The target is a PqqD family protein from Streptomyces.

Target sequence: MESDDLWRNMRPVHDVVAAIESDGSLTLRHESGQEAFVCGPAGAVMWITLQRHGWRLGAAAQELGRLWSMDALWVRVVLGCWLENLLEEGLVMEV

Starting minibinder sequence: MSKEEEAKIAFKLGKYLYEETKEDIIGIYKRRGLSEEELEEILKIFDEKFEEMFENLEKKFEN

Predicted structure:
């Protein structure tokens, strides 16, 4: 029950640029890179919500829980899985 | 925005969330070496939680 601390200090890597495409998907790319990582519309919402809350996982999870009428504990699991994939792709980092 | 339009948006986003999250969970747990049985159990719980989400959305937007 201490999942809030699992991702408490995640941030985008400093040169990652995010763009929301016309189909609602999210593209993440390094400024110097040619390849983009693509997330679907749910990823776009999660990225925007994290950015709005200064990348504070707990606050973002509470807002997403209200949006999706979903238990906040489960939202943290969902968000954590998504962030772990971004971490492996080098798009976010622990600080 | 009308309540009907809000409901359409909420269900559409919920459907995307379900599909994207399921793919994420499968990938992460396979990389961690979970057995097929362990993965099946996690996915059962996952499906139950999203079914609850969709039921809650229905109730939220009922007239």
């Amino acid at each position: 029950m201490e999942s809030d601390d699992l991702w408490r200090n995640m941030r985008p890597v400093h040169d990652v640029v995010a763009a929301i495409e016309s189909d609602g998907s999210l593209t993440l790319r390094h400024e110097s890179g040619q390849e983009a990582f693509v997330c679907g519309p749910a990823g776009a919402v999660m990225w925007i919500t994290l950015q709005r809350h200064g990348w504070r996982l707990g606050a973002a999870a509470q807002e997403l829980g209200r949006l999706w009428s979903m238990d906040a504990l489960w939202v943290r699991v969902v968000l954590g899985c998504w962030l772990e994939n971004l971490l492996e792709e080098g798009l976010v980092m622990e600080v | 925005m009308s309540k009907e339009e809000e409901a359409k948006i909420a269900f559409k986003l919920g459907k995307y969330l379900y599909e994207e999250t399921k793919e994420d969970i499968i990938g992460i747990y396979k990389r961690r070496g979970l057995s097929e049985e362990e993965l099946e159990e996690i996915l059962k719980i996952f499906d139950e939680k999203f079914e609850e989400m969709f039921e809650n959305l229905e109730k939220k937007f009922e007239n």

Nothing here is measured; every structure and outcome is a computed prediction.

Problem: In the binder's second helix, Lys49 rests on target Trp74, Phe50 on Met70 and Val78, and Asn56 hydrogen-bonds to the Ser69 backbone. What does Lys49Trp + Phe50Ile + Asn56Leu do?

Solution: The design is a poorer predicted binder, so the start remains the current lead. No reliable pose emerges, but leucine's side chain cannot hydrogen-bond, which may contribute.

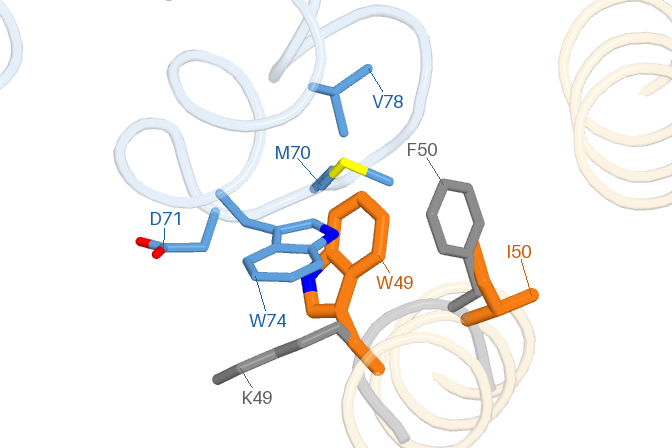
Lys49Trp and Phe50Ile near target Met70, Trp74 and Val78, with old side chains gray, new ones orange and target residues blue. These views use one predicted model apiece and draw its polar contacts as dashes; a bond that most other predictions lack is treated as absent in the text.

Problem: First-helix Arg32 forms a salt bridge with target Glu84, while second-helix Leu57 grazes target residues Leu67 to Ser69. How does Arg32Met + Leu57His fare?

Solution: The predicted effect is negative, and both edits are dropped. The new contacts are uncertain; losing the charge pair is a plausible cause.

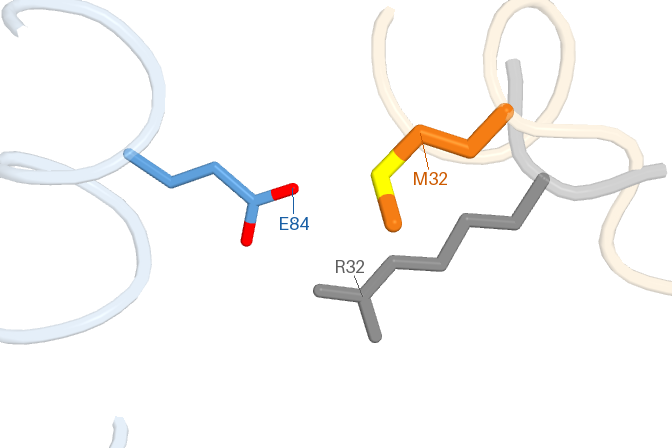
Arg32Met beside target Glu84.

Problem: Binder Asp24 hydrogen-bonds to target Asn85, and Met53 lies against target Trp68 and Met70. What follows from Asp24Trp + Met53Trp?

Solution: The pair is expected to reduce affinity and is discarded. Two bulky rings may not fit, though no dependable model shows this.

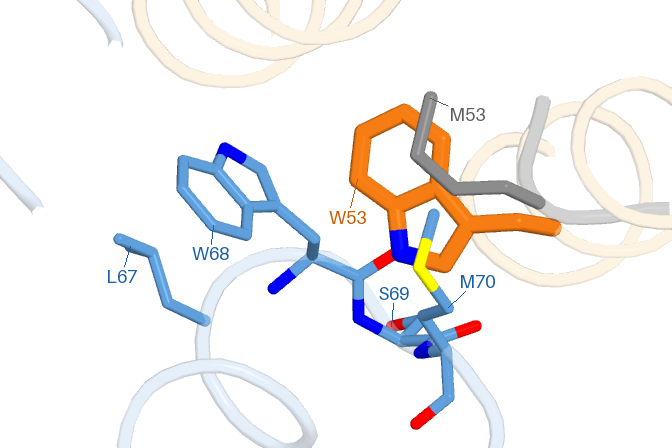
Met53Trp near target Trp68 and Met70.

Problem: In the first helix, Gly14 has no stable contact, Tyr16 touches target Pro41, and Leu17 touches target Ala42 and Trp68. What about Gly14Ile + Tyr16Trp + Leu17Phe?

Solution: A predicted loss leaves the current lead unchanged. The pose is unresolved, but all three residues grow, so crowding is possible.

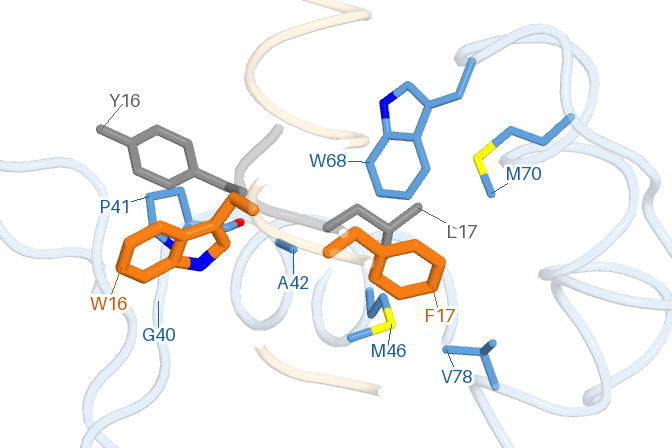
Leu17Phe and Tyr16Trp near target Pro41, Ala42 and Trp68.

Problem: Binder Phe50 covers target Met70 and Val78, and Leu57 sits at the interface's edge. Does Phe50Asn + Leu57Asn help or hurt?

Solution: It is predicted to be harmful and is not kept. The binder cannot be placed reliably; small polar amides probably replace hydrophobic packing poorly.

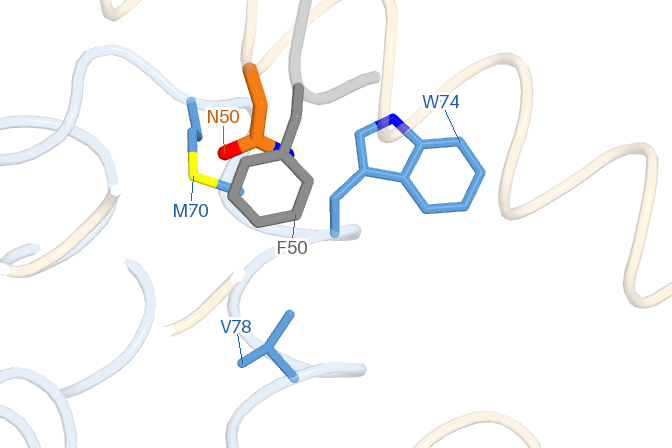
Phe50Asn near target Met70, Trp74 and Val78.

Problem: Binder Tyr16 meets target Pro41, Glu20 hydrogen-bonds to the target backbone at Gly40 and Gly43, and Arg32 pairs with target Glu84. What does Tyr16Lys + Glu20Met + Arg32Trp bring?

Solution: This poorer predicted binder is set aside. Its contacts are unclear, but it likely suffers from giving up polar anchors.

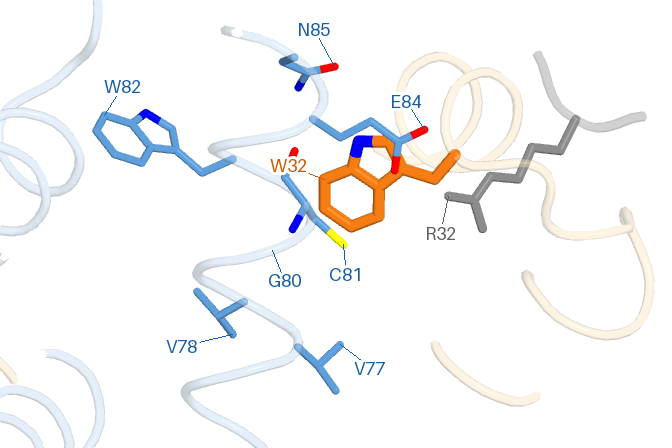
Arg32Trp near target Cys81, Glu84 and Asn85.

Problem: Binder Phe50 contacts target Met70 and Val78, and Lys60 hydrogen-bonds to the backbone of target Arg66. How does Phe50Trp + Lys60Arg compare?

Solution: The result is a predicted loss, so the current lead stays. Without a trustworthy pose, one can only guess that tryptophan is too large here.

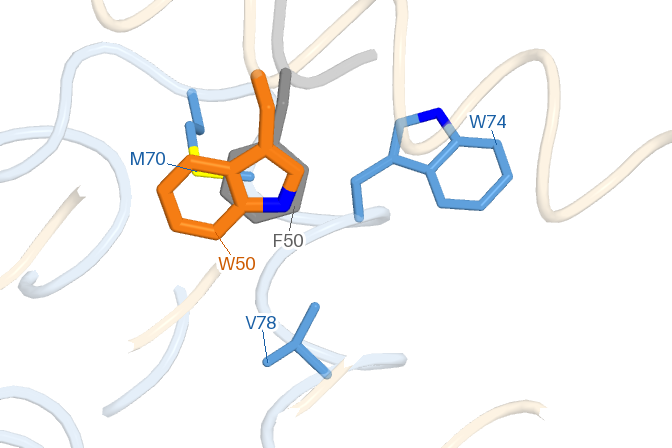
Phe50Trp near target Met70, Trp74 and Val78.

Problem: Binder Leu13 leans on target Val45, and Leu57 skims target Leu67 to Ser69. What happens with Leu13Arg + Leu57Arg?

Solution: These edits are expected to reduce affinity and are dropped. The placement is uncertain, though a charge against hydrophobic Val45 would probably be costly.

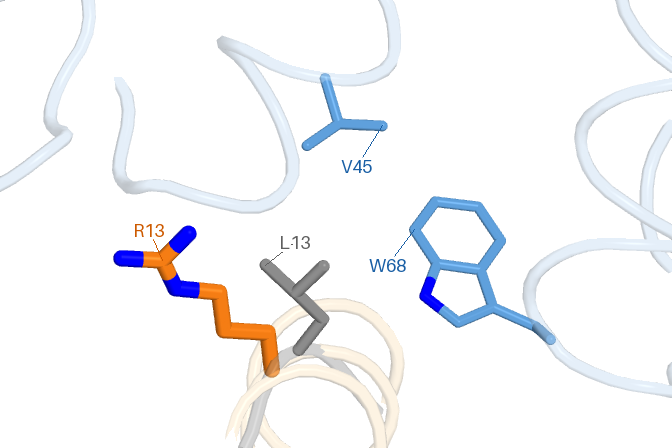
Leu13Arg near target Val45 and Trp68.

Problem: First-helix Tyr16 rests on target Pro41, and Asp24 hydrogen-bonds to target Asn85. What is the effect of Tyr16Ala + Asp24Asn?

Solution: This is a far better predicted binder and becomes the current lead. Ala16 still touches Pro41, while Asn24 keeps the Asn85 bond and adds contact with target Cys81. Binder Leu17 reaches target Val78, although Glu20 loses its bond to target Gly40, and Ile25 and Ile28 ease off target Cys81 and Asn85, respectively. A neutral amide may be easier to bury than a carboxylate, but either edit could be responsible.

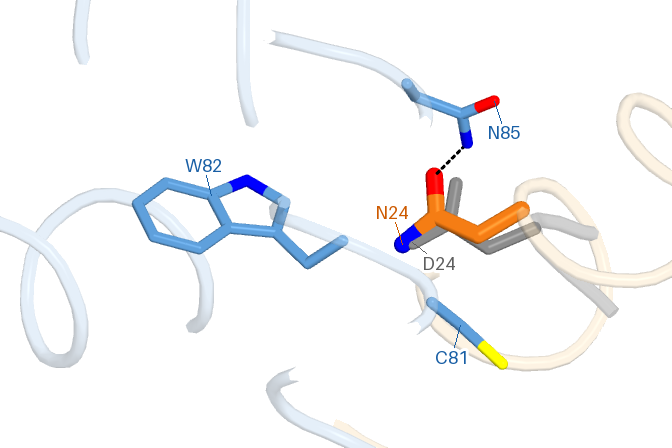
Asp24Asn near target Cys81, Trp82 and Asn85.

Problem: Binder Ile26 has no lasting target contact, and Lys60 now only brushes target Arg66, Leu67 and Ser69. What does Ile26Lys + Lys60Arg do?

Solution: The predicted effect is positive, and both edits are kept. Arg60 hydrogen-bonds to Ser69 and the backbones of Arg66 and Leu67, while Lys26 stays off the target. Binder Leu13 gains a backbone hydrogen bond to target Trp68, Leu17 reaches target Met46, and Asn24 meets target Trp82. Arginine's branched array of donors probably suits the carbonyls at this target helix's end.

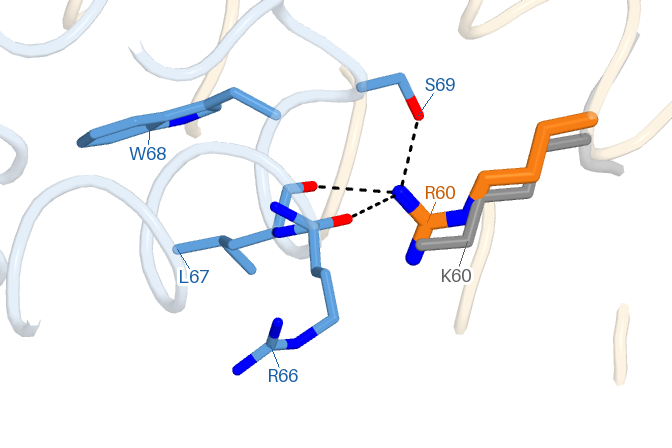
Lys60Arg near target Arg66, Leu67 and Ser69.

Problem: Binder Lys22 lacks a regular target partner; Asn24 nestles against target Cys81 and Trp82 and hydrogen-bonds to Asn85. How does Lys22Val + Asn24Asp fare?

Solution: The predicted loss is large, and the current lead stands. No clear pose results. Restoring a negative charge beside Cys81 and Trp82 is the likelier cause, though this design alone cannot separate the edits.

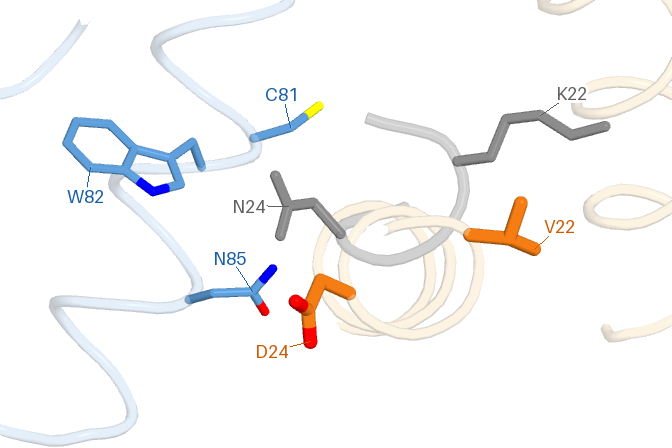
Asn24Asp and Lys22Val with target Cys81, Trp82 and Asn85.

Problem: Binder Glu20 hydrogen-bonds to the target backbone at Ala42 and Gly43, Lys49 touches target Trp74, and Met53 touches target Trp68 and Met70. What about Glu20Met + Lys49Met + Met53Ala?

Solution: The combination is predicted to be very harmful and is discarded. Its geometry is unknown, but losing glutamate's hydrogen bonds and Met53's bulk could both matter.

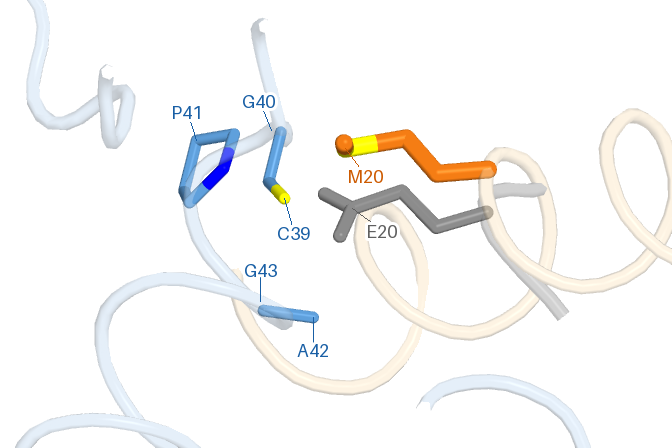
Glu20Met near target Gly40, Ala42 and Gly43.

Problem: Binder Arg32 pairs with target Glu84, and Arg60 bonds to target Arg66, Leu67 and Ser69. What follows from Arg32Tyr + Arg60His?

Solution: The design is a much poorer predicted binder, so both arginines stay. Tyr32 trades the salt bridge for a hydrogen bond to Glu84, and His60 holds no stable contact, probably because it is too short.

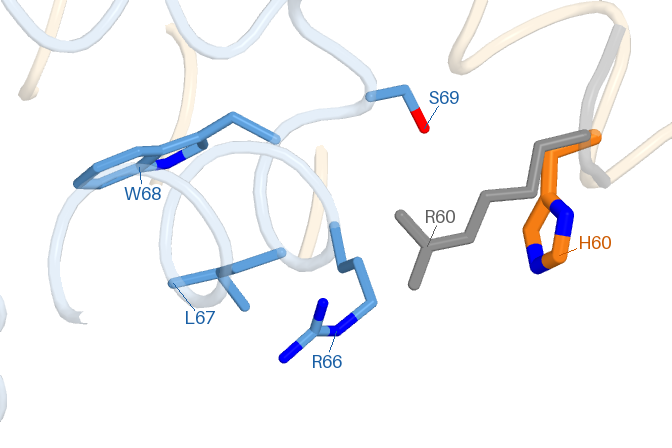
Arg60His near target Arg66, Leu67 and Ser69.

Problem: First-helix Lys15 has no consistent target contact, and Gly27 just grazes target Asn85. Does Lys15Ala + Gly27Lys help or hurt?

Solution: It is expected to enhance affinity and gives the new current lead. Lys27 lies against Asn85, binder Arg31 gains a salt bridge with target Glu84, and Ala15 stays clear. Lysine's long chain plausibly fills space that glycine leaves empty.

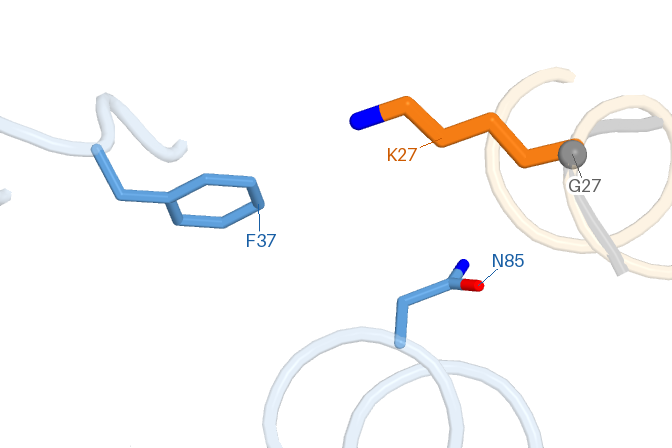
Gly27Lys near target Phe37 and Asn85.

Problem: Neither Lys8 nor Lys22 in the binder's first helix steadily touches the target. What does Lys8Glu + Lys22Val do?

Solution: The pair is predicted to be harmless, with no clear gain, and is not adopted. Neither new residue engages the target. This tolerance of Val22 points to Asn24Asp as the cause of the earlier large predicted loss.

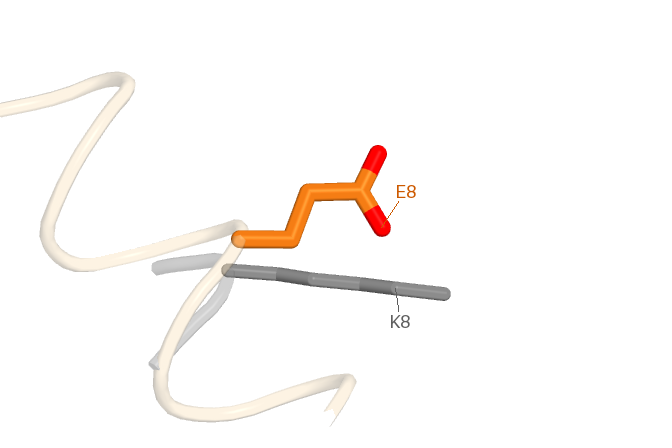
Lys8Glu, with no target residue close enough to draw.

Problem: Binder Leu13 contacts target Val45 and Trp68, Ala16 skims target Pro41 and Ala42, and Arg32 pairs with target Glu84. How does Leu13Ile + Ala16Pro + Arg32Lys compare?

Solution: The predicted effect is strongly negative, and none is kept. No convincing complex forms in the model. Proline may disrupt the first helix, though the other edits could contribute.

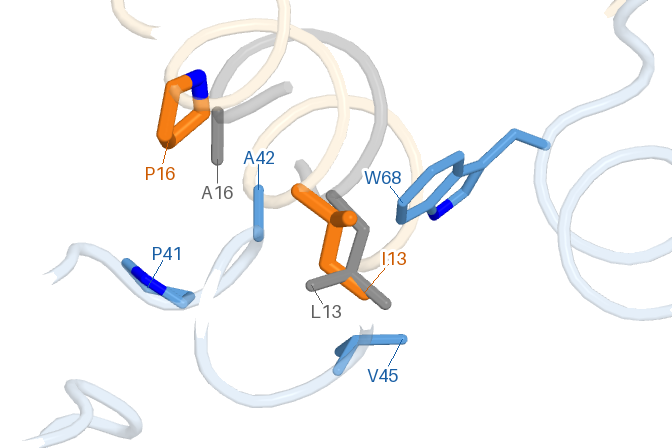
Leu13Ile and Ala16Pro near target Pro41, Ala42, Val45 and Trp68.

Problem: Binder Glu20 bonds to the backbone of target Ala42 and Gly43, and Arg32 bridges to target Glu84. What happens with Glu20Leu + Arg32Phe?

Solution: The edits are expected to reduce affinity sharply and are dropped. Contacts cannot be assigned, but the likely trouble is that nonpolar side chains reproduce neither interaction.

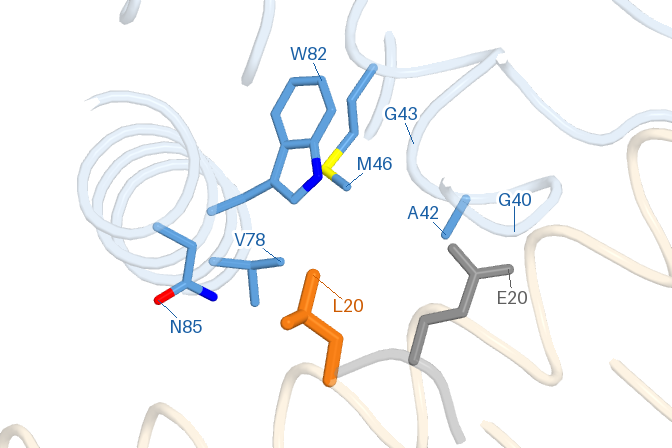
Glu20Leu near target Gly40, Ala42 and Gly43.

Problem: Binder Ile25 lightly touches target Cys81, while Tyr29 and Glu36 have no stable target partners. What does Ile25Val + Tyr29Ala + Glu36Asp bring?

Solution: A predicted gain makes this the current lead. Val25 still only grazes Cys81, the other two remain off the target, and Asn24 loses its side-chain bond to target Asn85 while keeping the backbone one. These contacts do not explain the improvement.

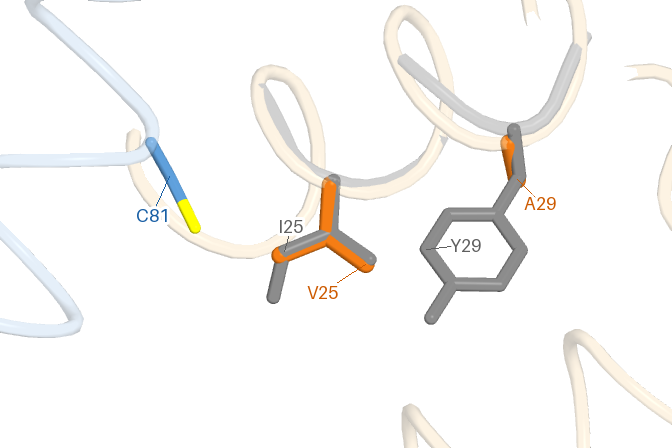
Ile25Val and Tyr29Ala with target Cys81.

Problem: Binder Ala16 brushes target Pro41 and Ala42, Phe46 sits on target Trp74 and Val77, and Arg60 bonds to target Arg66, Leu67 and Ser69. What about Ala16Val + Phe46Tyr + Arg60Trp?

Solution: This far poorer predicted binder is discarded. Its pose is uncertain; tryptophan's inability to match arginine's hydrogen bonding is one possible reason.

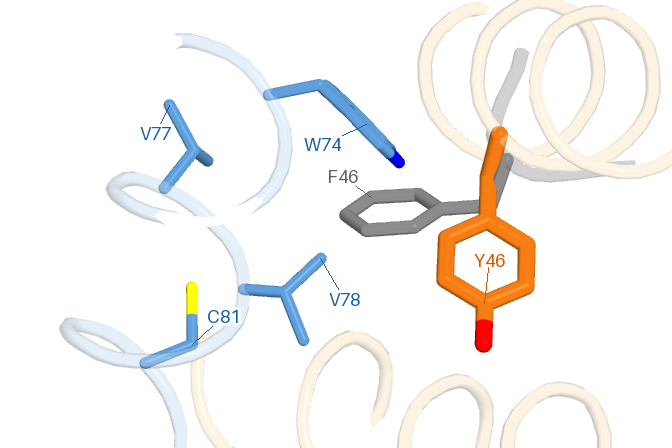
Phe46Tyr near target Trp74 and Val77.

The best design, a far better predicted binder than the start, carries Lys15Ala + Tyr16Ala + Asp24Asn + Ile25Val + Ile26Lys + Gly27Lys + Tyr29Ala + Glu36Asp + Lys60Arg.

Final sequence: MSKEEEAKIAFKLGAALYEETKENVKKIAKRRGLSDEELEEILKIFDEKFEEMFENLEKRFEN

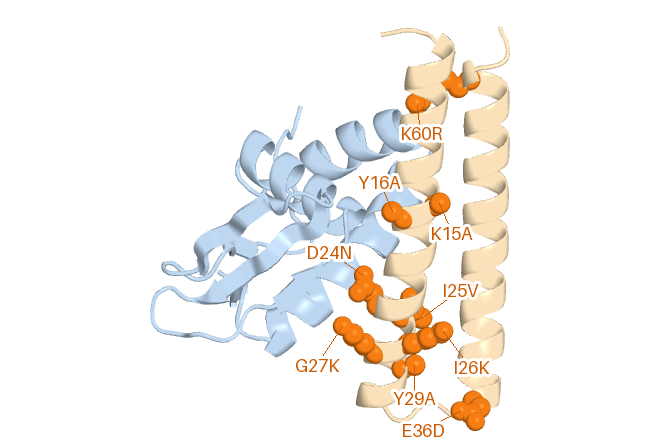
The final complex, with the target pale blue, the binder pale orange and side chains that differ from the start as orange spheres.

The predictions favor a hydrophobic binder face: Leu13 on target Val45, Leu17 among target Ala42, Met46, Trp68 and Val78, and Phe46, Phe50 and Met53 across the target's patch from Trp68 to Val78. At binder position 24, they prefer neutral asparagine against target Cys81 and Trp82.

Around this core, they favor polar anchors: Glu20 for the target backbone at Ala42 and Gly43, Arg31 and Arg32 for the acidic patch of target Glu84 and Glu88, and Arg60 for target Arg66, Leu67 and Ser69. A small Ala16 and a long Lys27 also accompany predicted gains.

Because the edits come in groups, single-position lessons remain inferences. With that caution, the predictions argue against a negative charge at binder position 24, hydrophobic replacements for the anchors, polar or bulkier residues in the hydrophobic face, and proline within the first helix.